A minibinder against a MobA-like NTP transferase domain-containing protein

The target is a bacterial MobA-like NTP transferase domain-containing protein.
Target sequence: MKAIILAAGRGSRMGGGTAELPKGMMRLWGRPLLEMCVETLERAGFVRRDIGVVTGYRSDRISLEGVRFFHNENWEHTNMFVSLTKAREWLCAEPCIVCYSDIVFHENAVKRLMECGREFAITYYTGFLDLWRKRFSNPLEDMETFRLNPDGTLAEIGLRPQSEDEVQGQYMGLLRFEPSGWEKIEQAIRLPMKKSVEKLDMTTLLNHLIFLGYPVYAIASEERWLECDNQEDIRLYERLYPNGGKKHG
Starting binder, 89 residues: MRLDEAQAIAPILYRQFLKAIEDYDPEDAEEYTDRFYEKLDEIRIELRRLKSPEDRAAIYQELQELAAGKSLEEVMDRLLEAIRERRRR

Folding the sequences together gives this model.
């Protein structure tokens, strides 16, 4: 089983007199997010030779020992799905755990994905309401719909909600692919989509799979998950979790 | 939780859409695709706001009954109208 970290994205921070960094190189508790992602995957049971990092923007600023690098040369003109395709060698060969590089997550969420036996699965965070109320002055305006069918498959994602009951969780950016699921997704993107493959974000892909009737299994996670979009998020998390860089079981 | 049959509406409409464009050239297919998604998004928004499980099931049944002889555009327009009428009750 392999793990893939999507780290091609540009950071949002504007630094005076310094070059911008990839988003995964933002620091929380004095540590790069990407380094914490690798360590969380290691705690879930991955060895570094089985961890891949997909680079793009300022790949020269990423330094990690023992990991496999993939590169999206077209990072400027493409979205996250194209970056994921750069690790196609692994996605076609064996089960893969895929995560974003701008999140903090728990190894138990990774372990549940590793053990779920689904050819394709996503995760969602159940503690998002409290987190959103702390991050945003008007939390509902910064939410997107997330609704599940009774069988635990995804019914709807990414629309503007009118009330909090339309948001059963927050999509975490932590996924599972098996080669059979990846093959079906590669076939699915050949059918008409709302966006071109070059511009394909993961939410648009998920809706396309729903329309095709392909089951998107969603696994709940209650353990702390944090999304780092900007420096304000970083400052908030350092206030909320002053010991948050230390392991908790 | 009860099975919500209304969740099958978008997949059914998408399959009908694929059949509707199977003989189109690429430019006509792209233009039709844009119009399809615009209408589909409208239906999804209105259907999400229809809270009654009975009304949601009734919309699914109306889709099943909107039979052969109607274009996809006519099916989607009638379905959207039916959703809006039930929301006003």
The structures and the outcomes below are all computed by a prediction model, and no experiment has confirmed any of them.

What happens when the first candidate combines P11→M, in the binder's first helix, with R56→D, in its third? Predicted binding is reduced, so the working design remains the starting one. M11 still rests against the target's F211, as P11 did. R56 sat near the target's R147, a like charge, and D56 settles on no lasting contact. Meanwhile binder R48 moves close to R147, and Y14 loses its packing against F211. Losing that aromatic contact may contribute, but the contacts don't settle which substitution matters more.

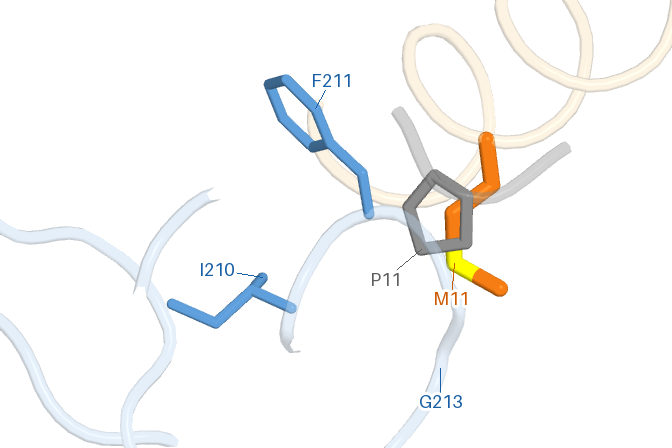
P11→M near the target's I210, F211 and G213, with the old side chain in gray, the new one in orange and the target's residues in blue. In every panel, a dashed line is a polar contact in that particular model; some don't hold up in repeat predictions, and the text doesn't count them.

What if two lysines go in, L18→K in helix 1 and R48→K in helix 2? The candidate ranks far lower, and the working design stays. L18 leans on the target's P192, while R48 forms salt bridges with E156 and E166, hydrogen-bonds to the backbone of R160 and packs against T145. The model cannot place either lysine reliably. K18 puts a charge where a greasy side chain met a proline, a plausible cost, though the pair can't be separated.

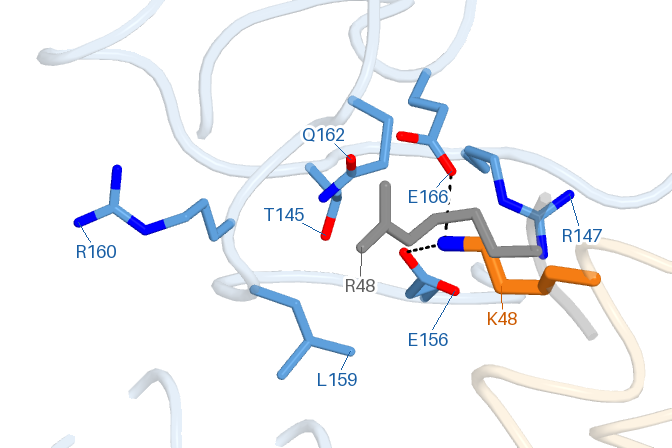
R48→K, drawn with the target's T145, R147, E156, L159, R160, Q162 and E166.

How does the interface respond to Y14→S in helix 1 together with Y37→F in helix 2? This candidate is much less likely to bind, by the model, and is not carried forward. Both tyrosines hydrogen-bond to the backbone of the target's P192. S14 bonds to the backbone of F211 instead, and F37 keeps its packing on M193, K194 and F211 but has no hydroxyl with which to bond. The binder also shifts: F17 and F36 now meet F211, while L18 loses P192 and R44 loses its hydrogen bond to N207. Losing both tyrosine hydroxyls may be what unsettles the pose.

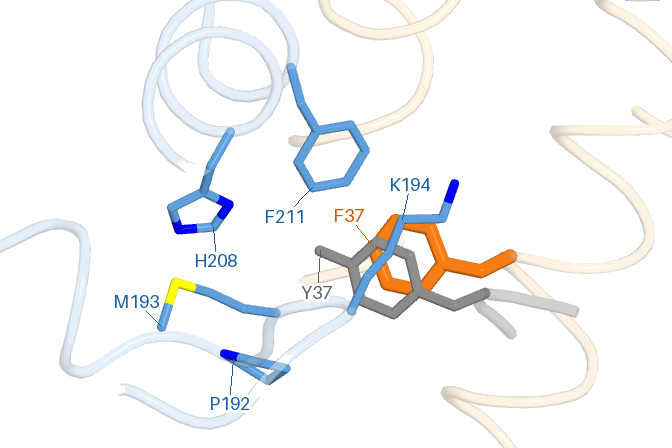
Y37→F beside the target's P192, M193, K194, H208 and F211.

Can helix 2 take L40→P and R48→E at once? The pair is predicted to be strongly deleterious, and the working design is kept. L40 packs against the target's F211, and R48 is the arginine paired with E156 and E166. Neither new side chain gets a dependable position. E48 would bring a negative charge towards two glutamates, so repulsion is a reasonable inference, but P40 arrives with it and the blame can't be divided.

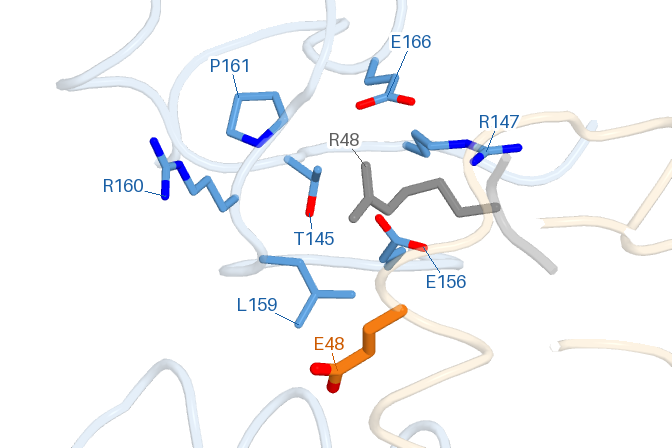
R48→E, laid onto the earlier design's pose, with the target's T145, R147, E156, L159, R160, P161 and E166.

What does a larger side chain do at position 18, with L18→F in helix 1 and K51→Q in the loop after helix 2? Predicted binding is greatly reduced, and neither substitution is kept. Before, L18 sits against the target's P192 and K51 forms a salt bridge with E166. Afterwards the model is unsure where either residue lies. Glutamine is uncharged and cannot replace that salt bridge, which may explain part of the loss; the contribution of F18 stays unknown.

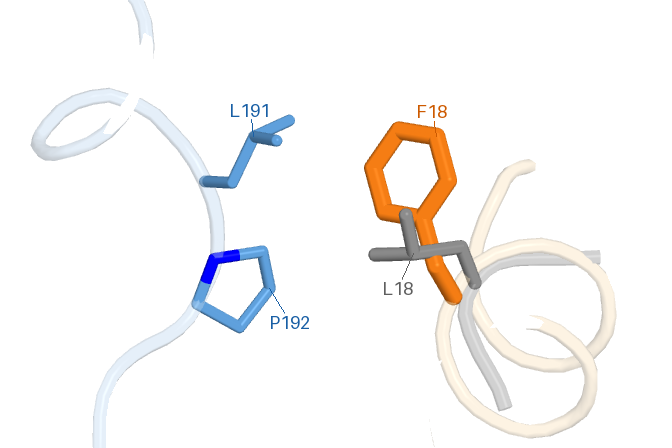
L18→F near the target's L191 and P192.

And if position 18 becomes tyrosine, L18→Y, while helix 2 carries L40→E? Again the candidate ranks far lower, leaving the working design as it was. The leucines had met P192 and F211 on the target, and the model offers no trustworthy placement for their replacements. Tyrosine is bulkier than leucine and may not fit in the same space, though this pair alone cannot show that.

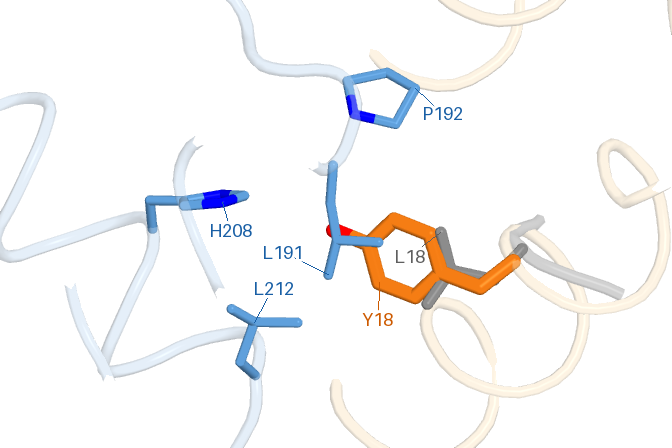
L18→Y with the target's L191, P192, H208 and L212.

What follows from L3→I, in the loop at the start of the chain, and Q7→T, early in helix 1? Predicted binding is improved, and both substitutions enter the working design. The contacts do not explain why. L3 only grazes the target's P150, and I3 has no lasting contact. Q7 packs against A155, whereas T7 merely brushes N149 and A155. The gain belongs to the pair, not to either residue.

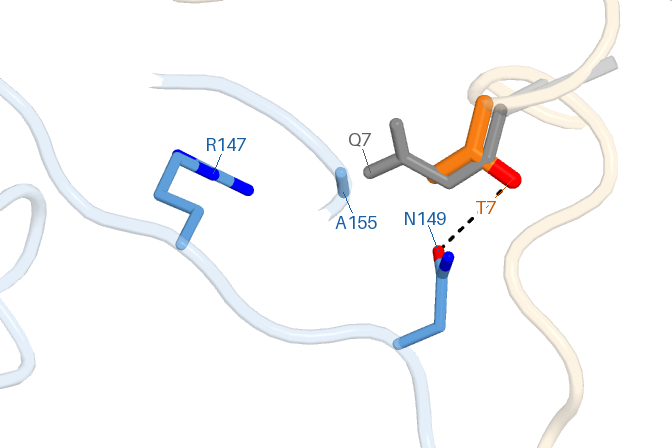
Q7→T near the target's R147, N149 and A155.

Does the new working design accept D4→H in the first loop and L40→E in helix 2? Predicted binding is unchanged, and the candidate is not adopted. D4 lightly touches the target's R147, and H4 lightly touches N149 and P150. E40 still packs against F211, as L40 did. R44 gives up its hydrogen bond to N207 and comes near K194, a like charge, while P11 gains contact with G213. These small gains and losses may simply balance.

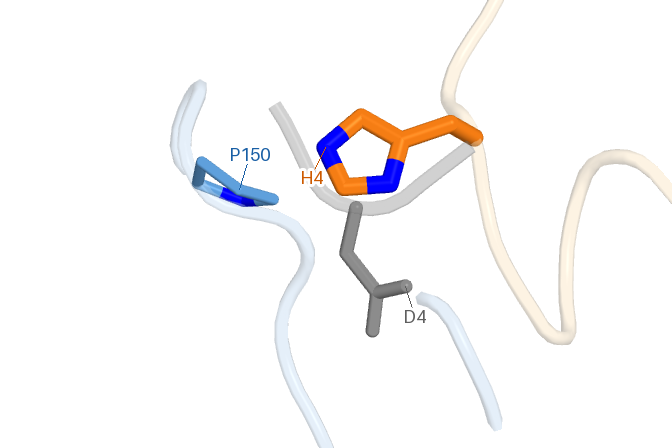
D4→H, with the old binder laid onto the new pose, beside the target's P150.

What about M1→W, at the very start of the binder, with L18→V in helix 1? The pair is predicted to be deleterious, and the working design stands. W1 trades M1's packing on the target's P150 for packing on R147, and its backbone hydrogen-bonds to D165. V18, however, leaves P192 and only skims L191. K51 also loses a salt bridge with D165. Valine is smaller than leucine, so it may fill this spot less well.

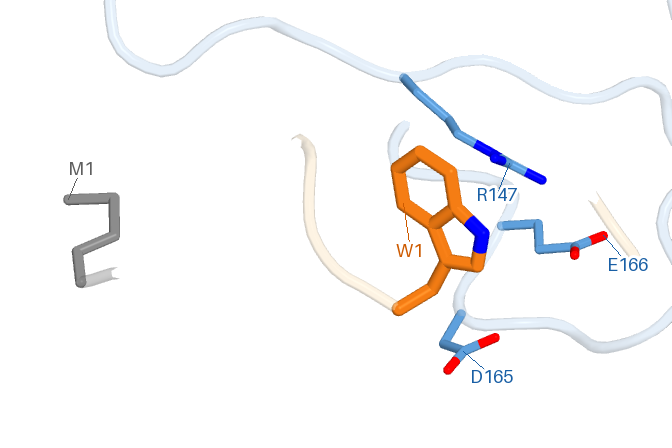
M1→W, with the old binder laid onto the new pose, near the target's R147, D165 and E166.

Suppose T7→K in helix 1 is joined by R44→N in helix 2. Is that an advance? The candidate ranks lower and is set aside. K7 packs against the target's N149, more than T7 managed. R44 had packed on L159 and F211 and hydrogen-bonded to N207, but N44 holds no lasting contact, and K51 loses its salt bridge with D165. Asparagine is much shorter than arginine and probably cannot reach the same partners.

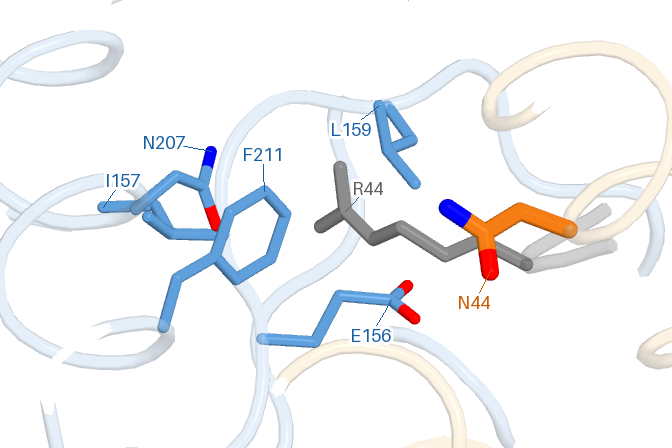
R44→N with the target's E156, I157, L159, N207 and F211.

What if two helix 2 arginines are replaced together, R44→V and R49→P? By the model the candidate is less likely to bind, and the working design does not change. V44 just touches the target's E156, losing L159, F211 and the hydrogen bond to N207. P49 keeps only a faint contact with Q162, to which R49 had hydrogen-bonded. Y37 also loses its packing on F211. Two side-chain hydrogen bonds vanish at once, which may account for the drop.

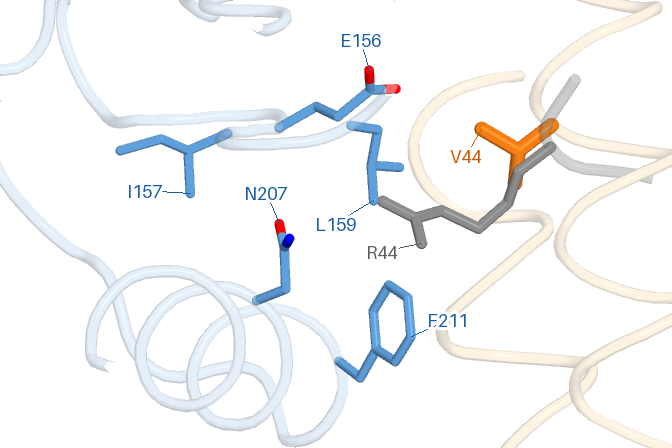
R44→V beside the target's E156, I157, L159, N207 and F211.

Would T33→V and R44→M, both in helix 2, fare differently? The pair is predicted to be neutral, so the working design is retained. M44 makes no lasting contact, giving up all that R44 had. But V33 packs on the target's P192, I3 now packs on R147 and A155, and the backbone of R2 hydrogen-bonds to R147. K51 loses its salt bridge with D165. The new contacts may offset the lost ones.

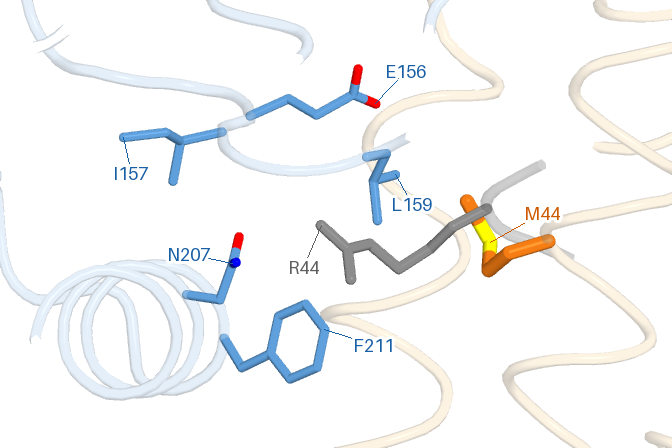
R44→M near the target's E156, I157, L159, N207 and F211.

How does helix 2 cope with L40→K and R48→F? Predicted binding is reduced, and neither is carried forward. K40 still packs against the target's F211. F48 packs on R147 but gives up the salt bridges with E156 and E166 and the hydrogen bond to the backbone of R160. R44 also loses N207 and F211. An uncharged ring cannot answer two glutamates, which is a likely part of the cost.

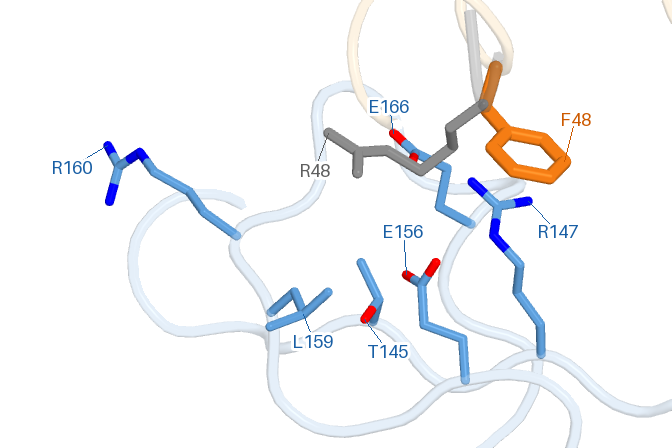
R48→F with the target's T145, R147, E156, L159, R160 and E166.

What becomes of the interface with P11→I in helix 1 and R44→W in helix 2? The candidate ranks far lower, and the working design holds. P11 had packed on the target's F211, and R44 had reached L159, F211 and N207. No reliable position emerges for I11 or W44. The bulk of tryptophan may be hard to accommodate, but the pair leaves that untested.

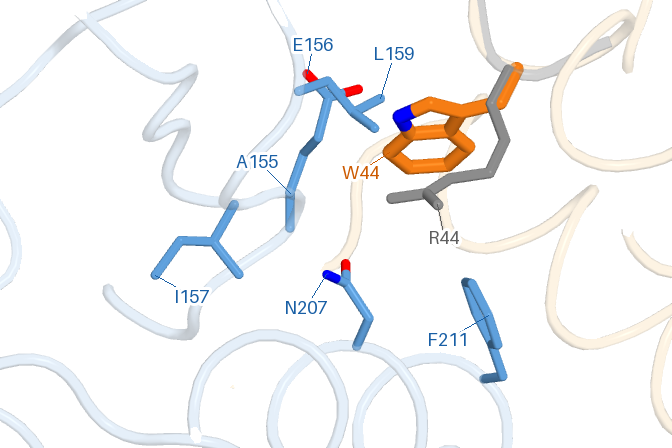
R44→W, laid onto the earlier design's pose, near the target's A155, E156, I157, L159, N207 and F211.

What if R2→G in the first loop accompanies P11→Q in helix 1? The substitutions are predicted to be beneficial together, and both join the working design. R2 hardly met the target's P150, while G2 forms a backbone-to-backbone hydrogen bond with D151. Q11 keeps the packing on F211, adds G213 and hydrogen-bonds to the backbone of I210. Nearby, I3 packs on N149 and the backbone of D4 bonds to it. Glutamine's polar side chain can bond where proline's cannot, a likely help, though G2 may share the credit.

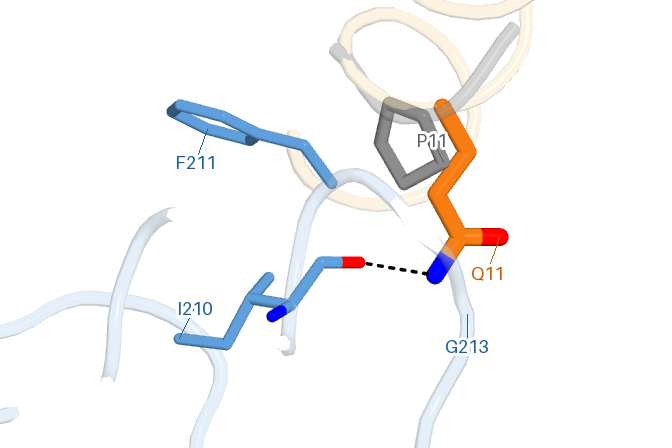
P11→Q beside the target's I210, F211 and G213.

Do D34→E in helix 2 and Q61→A in helix 3 alter anything? Predicted binding is unchanged, and the working design stays as it is. None of the four side chains, old or new, has a lasting contact with the target, so a flat result is what one would expect.

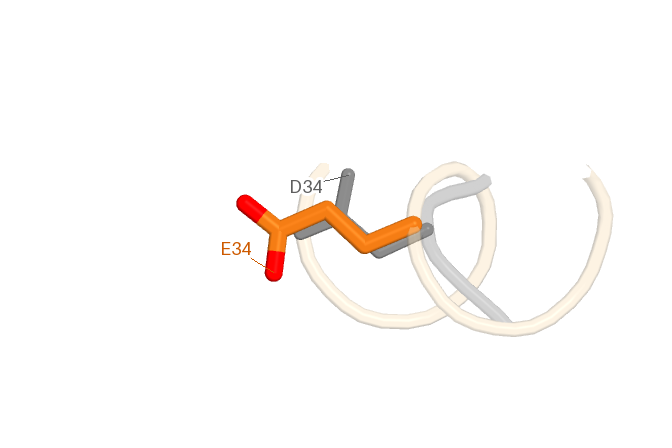
D34→E, with no target residue close enough to be drawn.

Which design ends up best? It is the working design carrying R2→G, L3→I, Q7→T and P11→Q, and it ranks far higher than the start.
Final binder: MGIDEATAIAQILYRQFLKAIEDYDPEDAEEYTDRFYEKLDEIRIELRRLKSPEDRAAIYQELQELAAGKSLEEVMDRLLEAIRERRRR

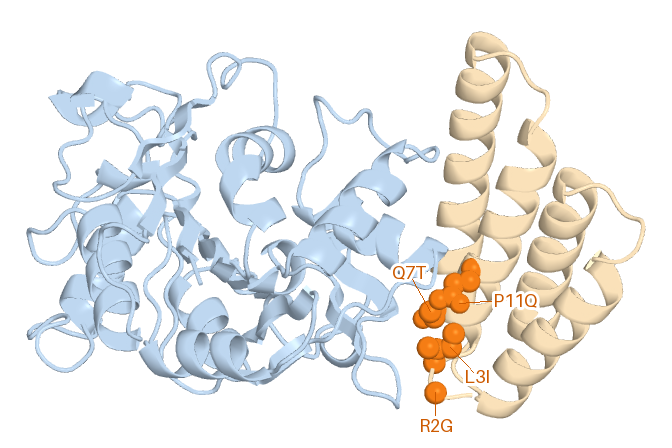
The whole final complex, with the target in pale blue, the binder in pale orange and the side chains that differ from the start as orange spheres.

What, then, does this target want from a binder? The predictions favor arginine at position 48, facing E156 and E166; lysine, glutamate and phenylalanine there all came with losses, though always beside a second substitution. They favor leucine at 18, against L191 and P192, where charged, aromatic and smaller replacements all accompanied lower ranks. Tyrosines at 14 and 37 suit the backbone of P192 and the surface around F211, although they were changed only together. At 11, a side chain that both packs on F211 and hydrogen-bonds looks better than a purely greasy one. Position 44 is less clear: arginine reaches N207, yet methionine cost nothing alongside T33→V. Position 40 seems tolerant, since glutamate there was neutral beside D4→H. What to avoid, by these predictions, is negative charge near the two glutamates, and bulk or charge against P192.